# Side-chain substitutions in a minibinder against a streptococcal TetR protein

The target is a TetR family regulatory protein from Streptococcus.

Target sequence: MFRMERVKRKESLFVESVVEALWELLEDKSFEKISVSELVERAGIGRVTFYRNFSNKEEVLERSFNLESQAWLTERQIDLSDWSDAHLLLALRQFFDFWYEQQDKIRLLTANHLDYLLEEVLDRYFKEKLGDLTDDFHLQFIVGGFFRVLKTWVARGCKESPDDIMRLMSEQ

Starting minibinder sequence: SELEEELEEVRRIIIAYYAGIAFVVTAYGMANPDGDDEELDEQVRRMLIALFRKIRELKVRMAELERLVAEERRRNQ

Modelled complex:
Amino acid sequence: MFRMERVKRKESLFVESVVEALWELLEDKSFEKISVSELVERAGIGRVTFYRNFSNKEEVLERSFNLESQAWLTERQIDLSDWSDAHLLLALRQFFDFWYEQQDKIRLLTANHLDYLLEEVLDRYFKEKLGDLTDDFHLQFIVGGFFRVLKTWVARGCKESPDDIMRLMSEQ
Amino acid sequence: SELEEELEEVRRIIIAYYAGIAFVVTAYGMANPDGDDEELDEQVRRMLIALFRKIRELKVRMAELERLVAEERRRNQ
Repeated sequence: MFRMERVKRKESLFVESVVEALWELLEDKSFEKISVSELVERAGIGRVTFYRNFSNKEEVLERSFNLESQAWLTERQIDLSDWSDAHLLLALRQFFDFWYEQQDKIRLLTANHLDYLLEEVLDRYFKEKLGDLTDDFHLQFIVGGFFRVLKTWVARGCKESPDDIMRLMSEQ
Repeated sequence: SELEEELEEVRRIIIAYYAGIAFVVTAYGMANPDGDDEELDEQVRRMLIALFRKIRELKVRMAELERLVAEERRRNQ
């Protein structure tokens, strides 16, 4: 069983409410025009509660990425101890499934020029925790390259199968 | 040719391992953005070390296949 730190306190309930409010507001207006006052009103919490959990509205989006990833990993029960080729292929398909399931949110981020926040979270973790496993250029090629491929796939309406994408990437 | 088919298969497998690295970094980077879960970080590091090892092994085989394909094409010109 995958062990993940879970948010189990009442703070997590407030976080989820604010995250939901933000996504709802993004459907109607640009991120720039969404105020903290609107967020807390829609979420049904006070401003003091908001600032106990977040420094700003950008952190709400980063927390949303965290919660979605934690929930997805828990739901799928991905076995981190198994490195067989079969499990890697399964993980790859689940990776595409995750992006497919989140495609509407990814499109909203892109339309608001906020996909950079997702990249910043990935870059921060990668550089701080994993930067000694290989050189920076190699890791940026791998992570950045696949991030760009997935964004392109979402922008194309997810029309290609994951197998088609992998085949195209392997051809020269 | 059989060599060209094998080379393409090794290339696909290498791409699958690169995608595995991207998956691991993306999923766990988002799940643990502060990097304060030491057990999770160690699991991720072990996963990435194993994936990089497999990629190195496959790249050795790929380089050999590339040499053999080049030799085959020269003979068939």

The structures and binding outcomes here are all predictions, with no experimental measurement behind them.

## Candidate 1: Arg12His

Arg12, on the binder's first helix, rests against target Ser170. With histidine there, predicted binding is essentially unchanged, and the starting design remains the parent sequence. His12 keeps the contact and adds a hydrogen bond to the serine, which may only replace one made with water.

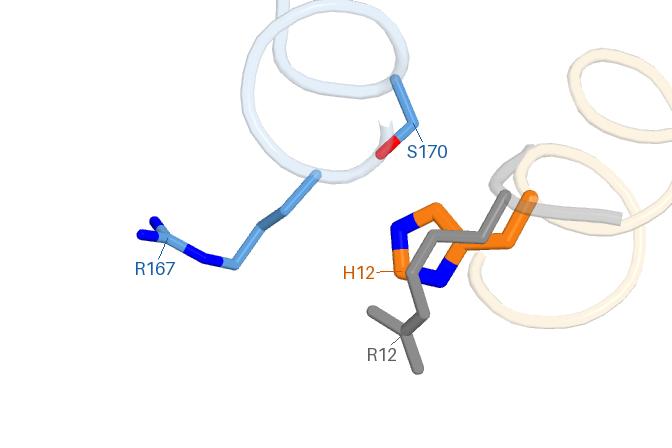
Arg12His beside target Arg167 and Ser170, with the old side chain gray, the new one orange and target residues blue. Throughout, dashed lines are the polar contacts of just the one model drawn; only those that persist from model to model count as bonds in the text.

## Candidate 2: Lys59Thr

Lys59, on the binder's second helix, has no consistent partner on the target. Threonine makes little difference to predicted binding and is not kept. Its placement in the model is uncertain, so there is no new contact to interpret.

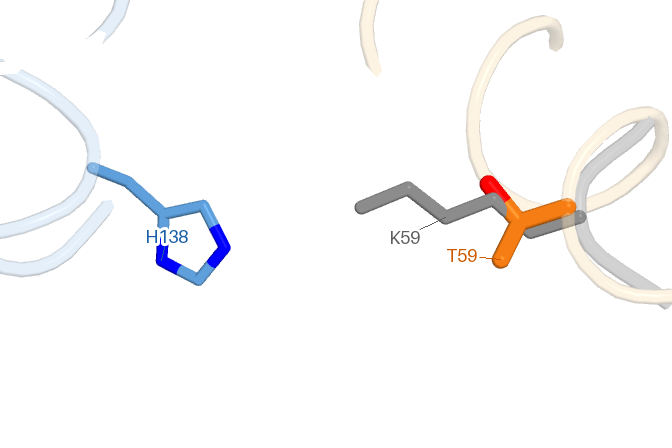
Lys59Thr, shown with target His138.

## Candidate 3: Ala22Phe

Ala22, on the binder's first helix, touches target Phe146. Predicted binding is stronger with phenylalanine, and this candidate becomes the parent sequence.

The ring reaches into a hydrophobic pocket lined by target Phe95, Trp99, Leu122, Phe126, Ile142, Val143, Phe146, Phe147 and Leu150. The likely explanation is that a methyl group leaves much of this space empty, whereas a phenyl ring fills it and buries nonpolar surface among aromatic neighbors.

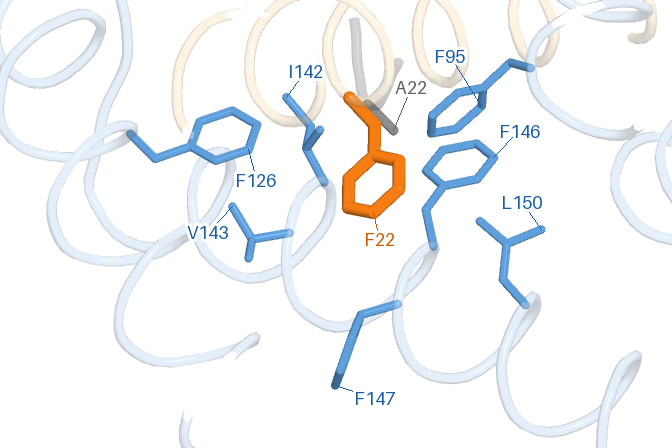
Ala22Phe among target Phe95, Phe126, Ile142, Val143, Phe146, Phe147 and Leu150.

## Candidate 4: Phe23Tyr

The next binder residue, Phe23, lies against target Trp72, Ile78, Trp83, Ala91 and Phe95. Tyrosine is expected neither to help nor to hurt, so phenylalanine stays. Tyr23 hydrogen-bonds to target Trp72 and Gln94 but loses Ile78 and Trp83, suggesting an even trade of nonpolar for polar contact.

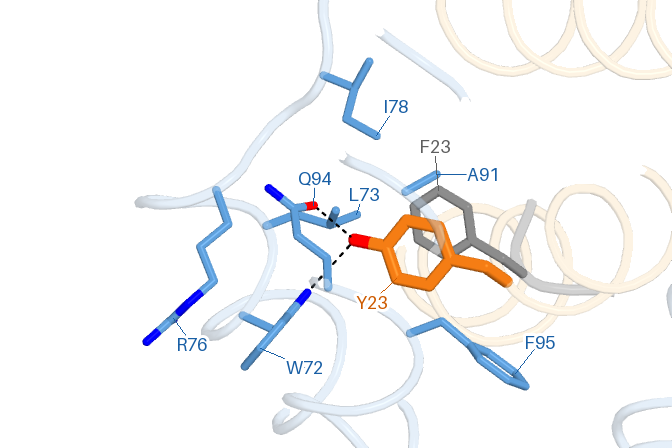
Phe23Tyr with target residues including Trp72, Ile78, Gln94 and Phe95.

## Candidate 5: Phe23Val

Valine puts a short, branched side chain where binder Phe23 meets that same largely aromatic patch. Predicted affinity holds about level, and the parent sequence stands. Val23 reaches only target Phe95, which suggests that the ring's wider contacts bring little net benefit.

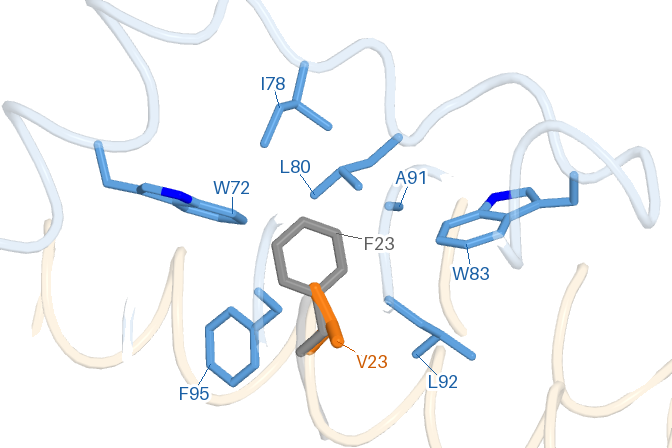
Phe23Val with target residues including Trp72, Trp83, Ala91 and Phe95.

## Candidate 6: Arg12Glu

In the current parent sequence, Arg12 touches target Arg167 as well as Ser170. Reversing its charge leaves predicted binding much as it was, and the substitution is dropped. Glu12 keeps both neighbors and forms a salt bridge with Arg167; the cost of desolvating the charges may cancel their attraction.

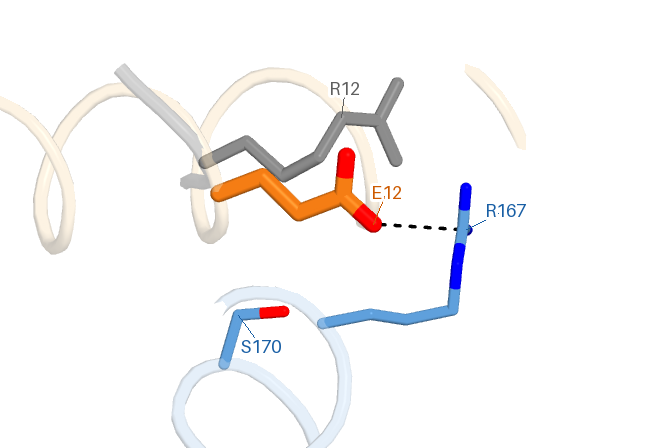
Arg12Glu next to target Arg167 and Ser170.

## Candidate 7: Ala16Leu

Ala16, on the binder's first helix, contacts target Leu88. Leucine brings no clear change in predicted binding and is not carried forward. It extends to target Asp85, Leu89 and Leu92, while binder Phe22 loses touch with target Trp99 and Leu122. A gain here may be offset by poorer seating in the pocket.

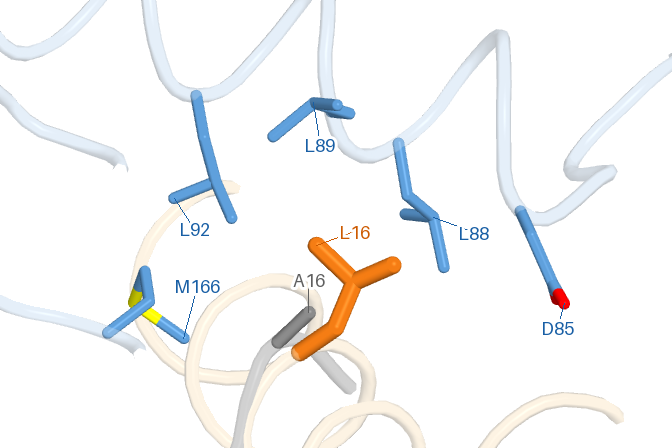
Ala16Leu among target Asp85, Leu88, Leu89, Leu92 and Met166.

## Candidate 8: Met47Val

Met47, on the binder's second helix, leans on target Leu80 and Trp83. Predicted binding is unchanged with valine, so methionine remains. Val47 meets the same residues, implying that a long side chain is unnecessary to reach them.

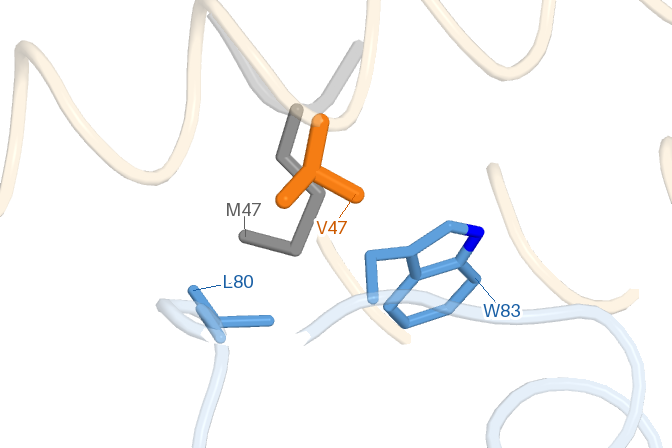
Met47Val beside target Leu80 and Trp83.

## Candidate 9: Phe23Glu

This substitution places a charge where binder Phe23 touches target Trp72, Ile78, Trp83, Ala91 and Phe95. Predicted affinity is about the same, and the parent sequence is retained. Glu23 still contacts Trp72, Ala91 and Phe95. A carboxylate would ordinarily be costly in such nonpolar company, and the contacts do not explain why it is tolerated.

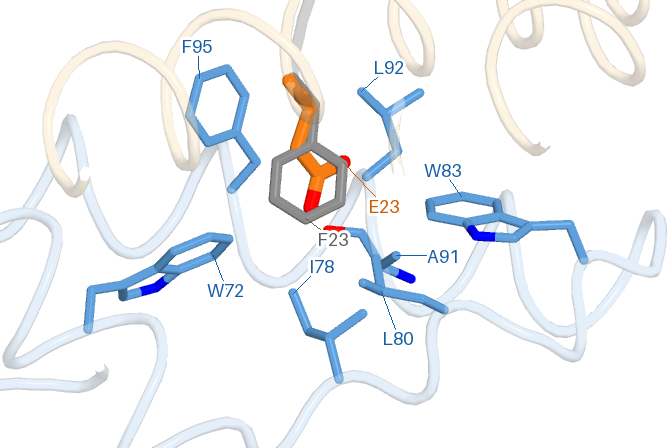
Phe23Glu with target residues including Trp72, Ile78, Ala91 and Phe95.

## Candidate 10: Arg12Tyr

Tyrosine replaces binder Arg12, which lies against target Arg167 and Ser170. Predicted binding is improved, and Tyr12 joins Phe22 in the parent sequence.

The new side chain rests on target Met166 and Arg167 and hydrogen-bonds to Asp163. Elsewhere, binder Arg45 regains a hydrogen bond to the backbone of target Lys129. Since histidine and glutamate also make polar interactions without a predicted gain, tyrosine's advantage probably lies in combining a broad ring with a hydroxyl that reaches Asp163.

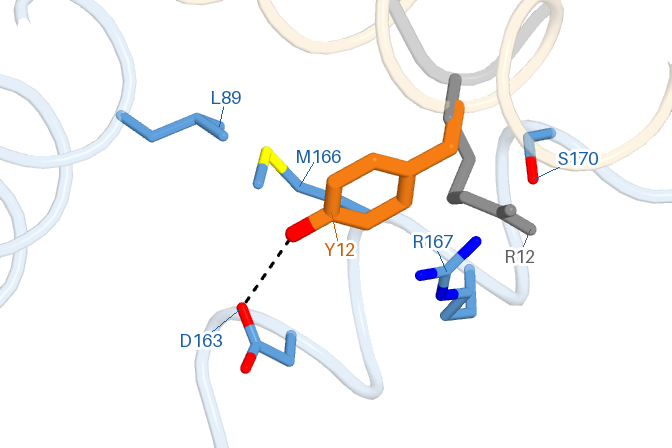
Arg12Tyr among target Leu89, Asp163, Met166, Arg167 and Ser170.

## Candidate 11: Met47Val

With Tyr12 in place, binder Met47 still touches target Leu80 and Trp83. Valine has no appreciable effect on predicted binding and is set aside. It preserves both contacts, apparently serving as well as methionine.

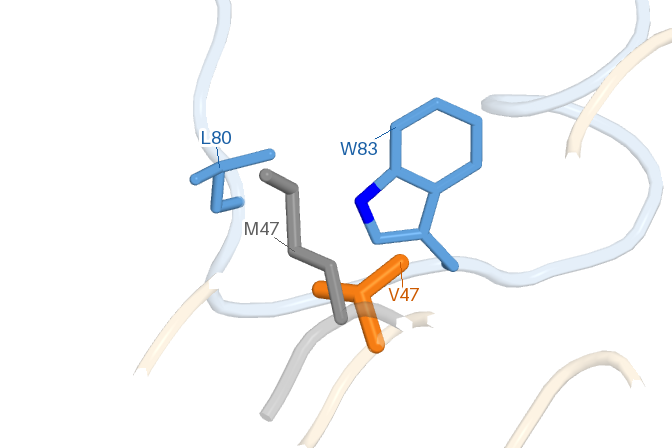
Met47Val, shown with target Leu80 and Trp83.

## Candidate 12: Phe23Met

Binder Phe23 now contacts target Trp72, Ile78 and Phe95. Methionine is expected to help, and it enters the parent sequence.

Met23 settles against target Ala91, Leu92 and Phe95, and binder Tyr12 picks up target Leu89. A flexible, unbranched nonpolar chain may follow this surface better than a rigid ring, a short valine or a charged glutamate, none of which engages Leu92. The comparison is imperfect, because the other substitutions here were made before Tyr12 was present.

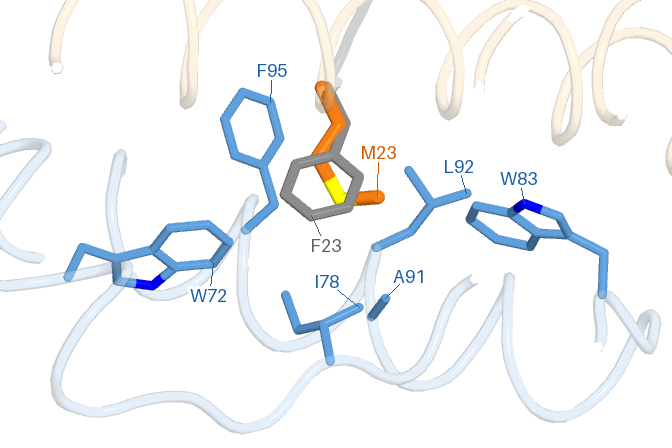
Phe23Met among target Trp72, Ile78, Trp83, Ala91, Leu92 and Phe95.

## Candidate 13: Tyr28Phe

Tyr28, late in the binder's first helix, sits against target Leu73. Removing its hydroxyl leaves predicted affinity about level, so tyrosine stays. Phe28 retains Leu73 and adds target Phe2; the hydroxyl seems to matter little.

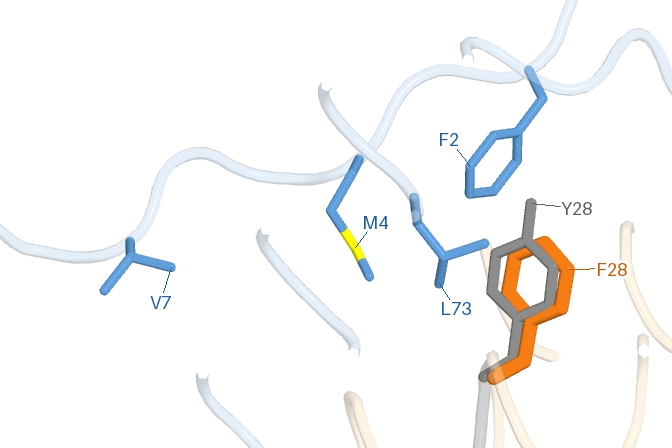
Tyr28Phe near target Phe2, Met4, Val7 and Leu73.

## Candidate 14: Met47Val

In the parent sequence carrying Met23, binder Met47 touches only target Leu80. Predicted binding with valine is once more unchanged, and it is not adopted. Val47 adds target Trp83, perhaps offset by the loss of a hydrogen bond from the backbone of binder Gly35 to target Lys129.

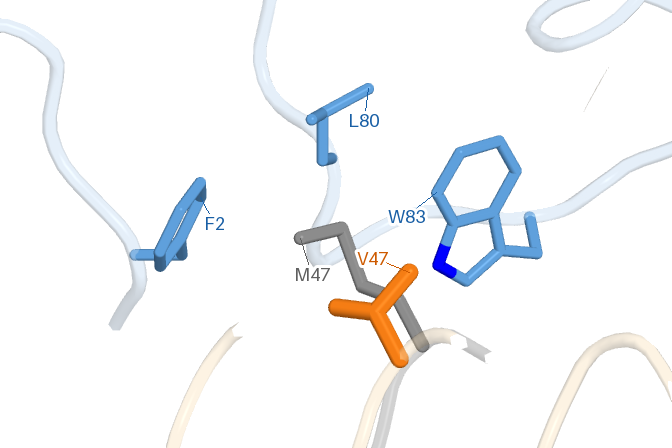
Met47Val near target Phe2, Leu80 and Trp83.

## Candidate 15: Met47Ala

Alanine trims binder Met47, still against target Leu80, to a methyl group. Predicted affinity is higher, and this candidate becomes the parent sequence.

Ala47 touches target Leu80 and Trp83, just as valine does, so those contacts alone cannot explain the gain. Elsewhere, binder Tyr17 gains a hydrogen bond to the Trp83 backbone, binder Val24 meets the same tryptophan, and binder Met30 reaches target Val121. Plausibly, the smaller side chain lets the target's Trp83 loop settle closer. Alanine also favors a helix more than valine does.

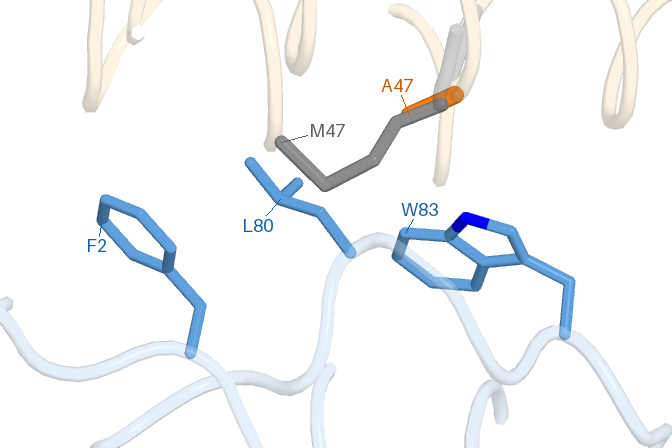
Met47Ala beside target Phe2, Leu80 and Trp83.

## Candidate 16: Tyr18Phe

Tyr18, on the binder's first helix, lies on target Ile142 and Phe146. Predicted binding scarcely moves with phenylalanine, and tyrosine is retained. Both contacts persist, suggesting that the ring does the work here.

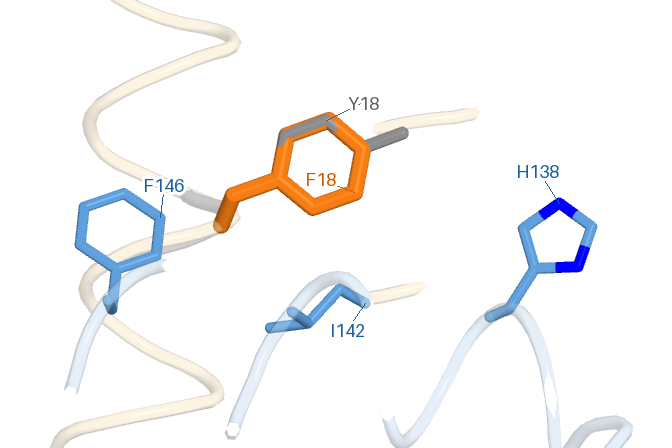
Tyr18Phe with target His138, Ile142 and Phe146.

## The final design: Arg12Tyr/Ala22Phe/Phe23Met/Met47Ala

Candidate 15 is the best overall, with predicted binding far stronger than that of the starting design.

Final sequence: SELEEELEEVRYIIIAYYAGIFMVVTAYGMANPDGDDEELDEQVRRALIALFRKIRELKVRMAELERLVAEERRRNQ

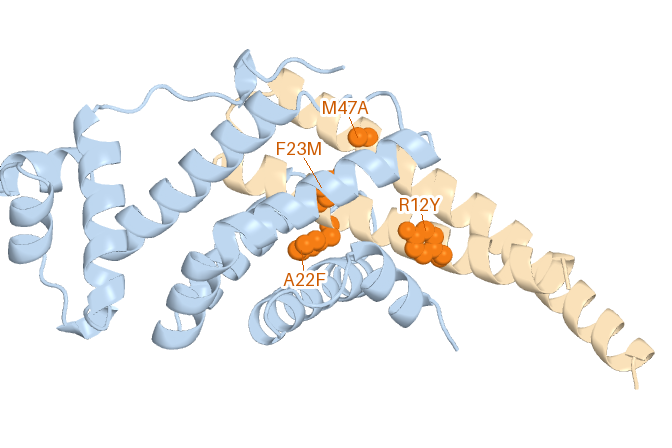
The final complex, with the target pale blue, the binder pale orange and side chains that differ from the start as orange spheres.

## What this target wants from a binder

The predictions favor a largely hydrophobic face on the binder's first helix. Position 22 suits a large aromatic side chain, filling the pocket around target Phe95, Phe146 and Phe147. Position 23 tolerates varied chemistry but does best with flexible methionine, and position 12 with tyrosine reaching target Asp163. On the second helix, position 47 is best kept as small as alanine beside target Leu80 and Trp83.

Binder positions 18 and 28 accept either tyrosine or phenylalanine. Binder Ile15, Tyr17, Met30, Leu48 and Phe52 extend the modelled interface, with polar links from Asp41 and Arg45, though no substitution tests their importance.

No candidate clearly reduces predicted binding, so the things to avoid are missed opportunities: an underfilled pocket at 22, excess bulk at 47, and reliance on an added hydrogen bond or salt bridge alone. Against this target, the predictions appear chiefly to reward side chains whose size and shape match the space available.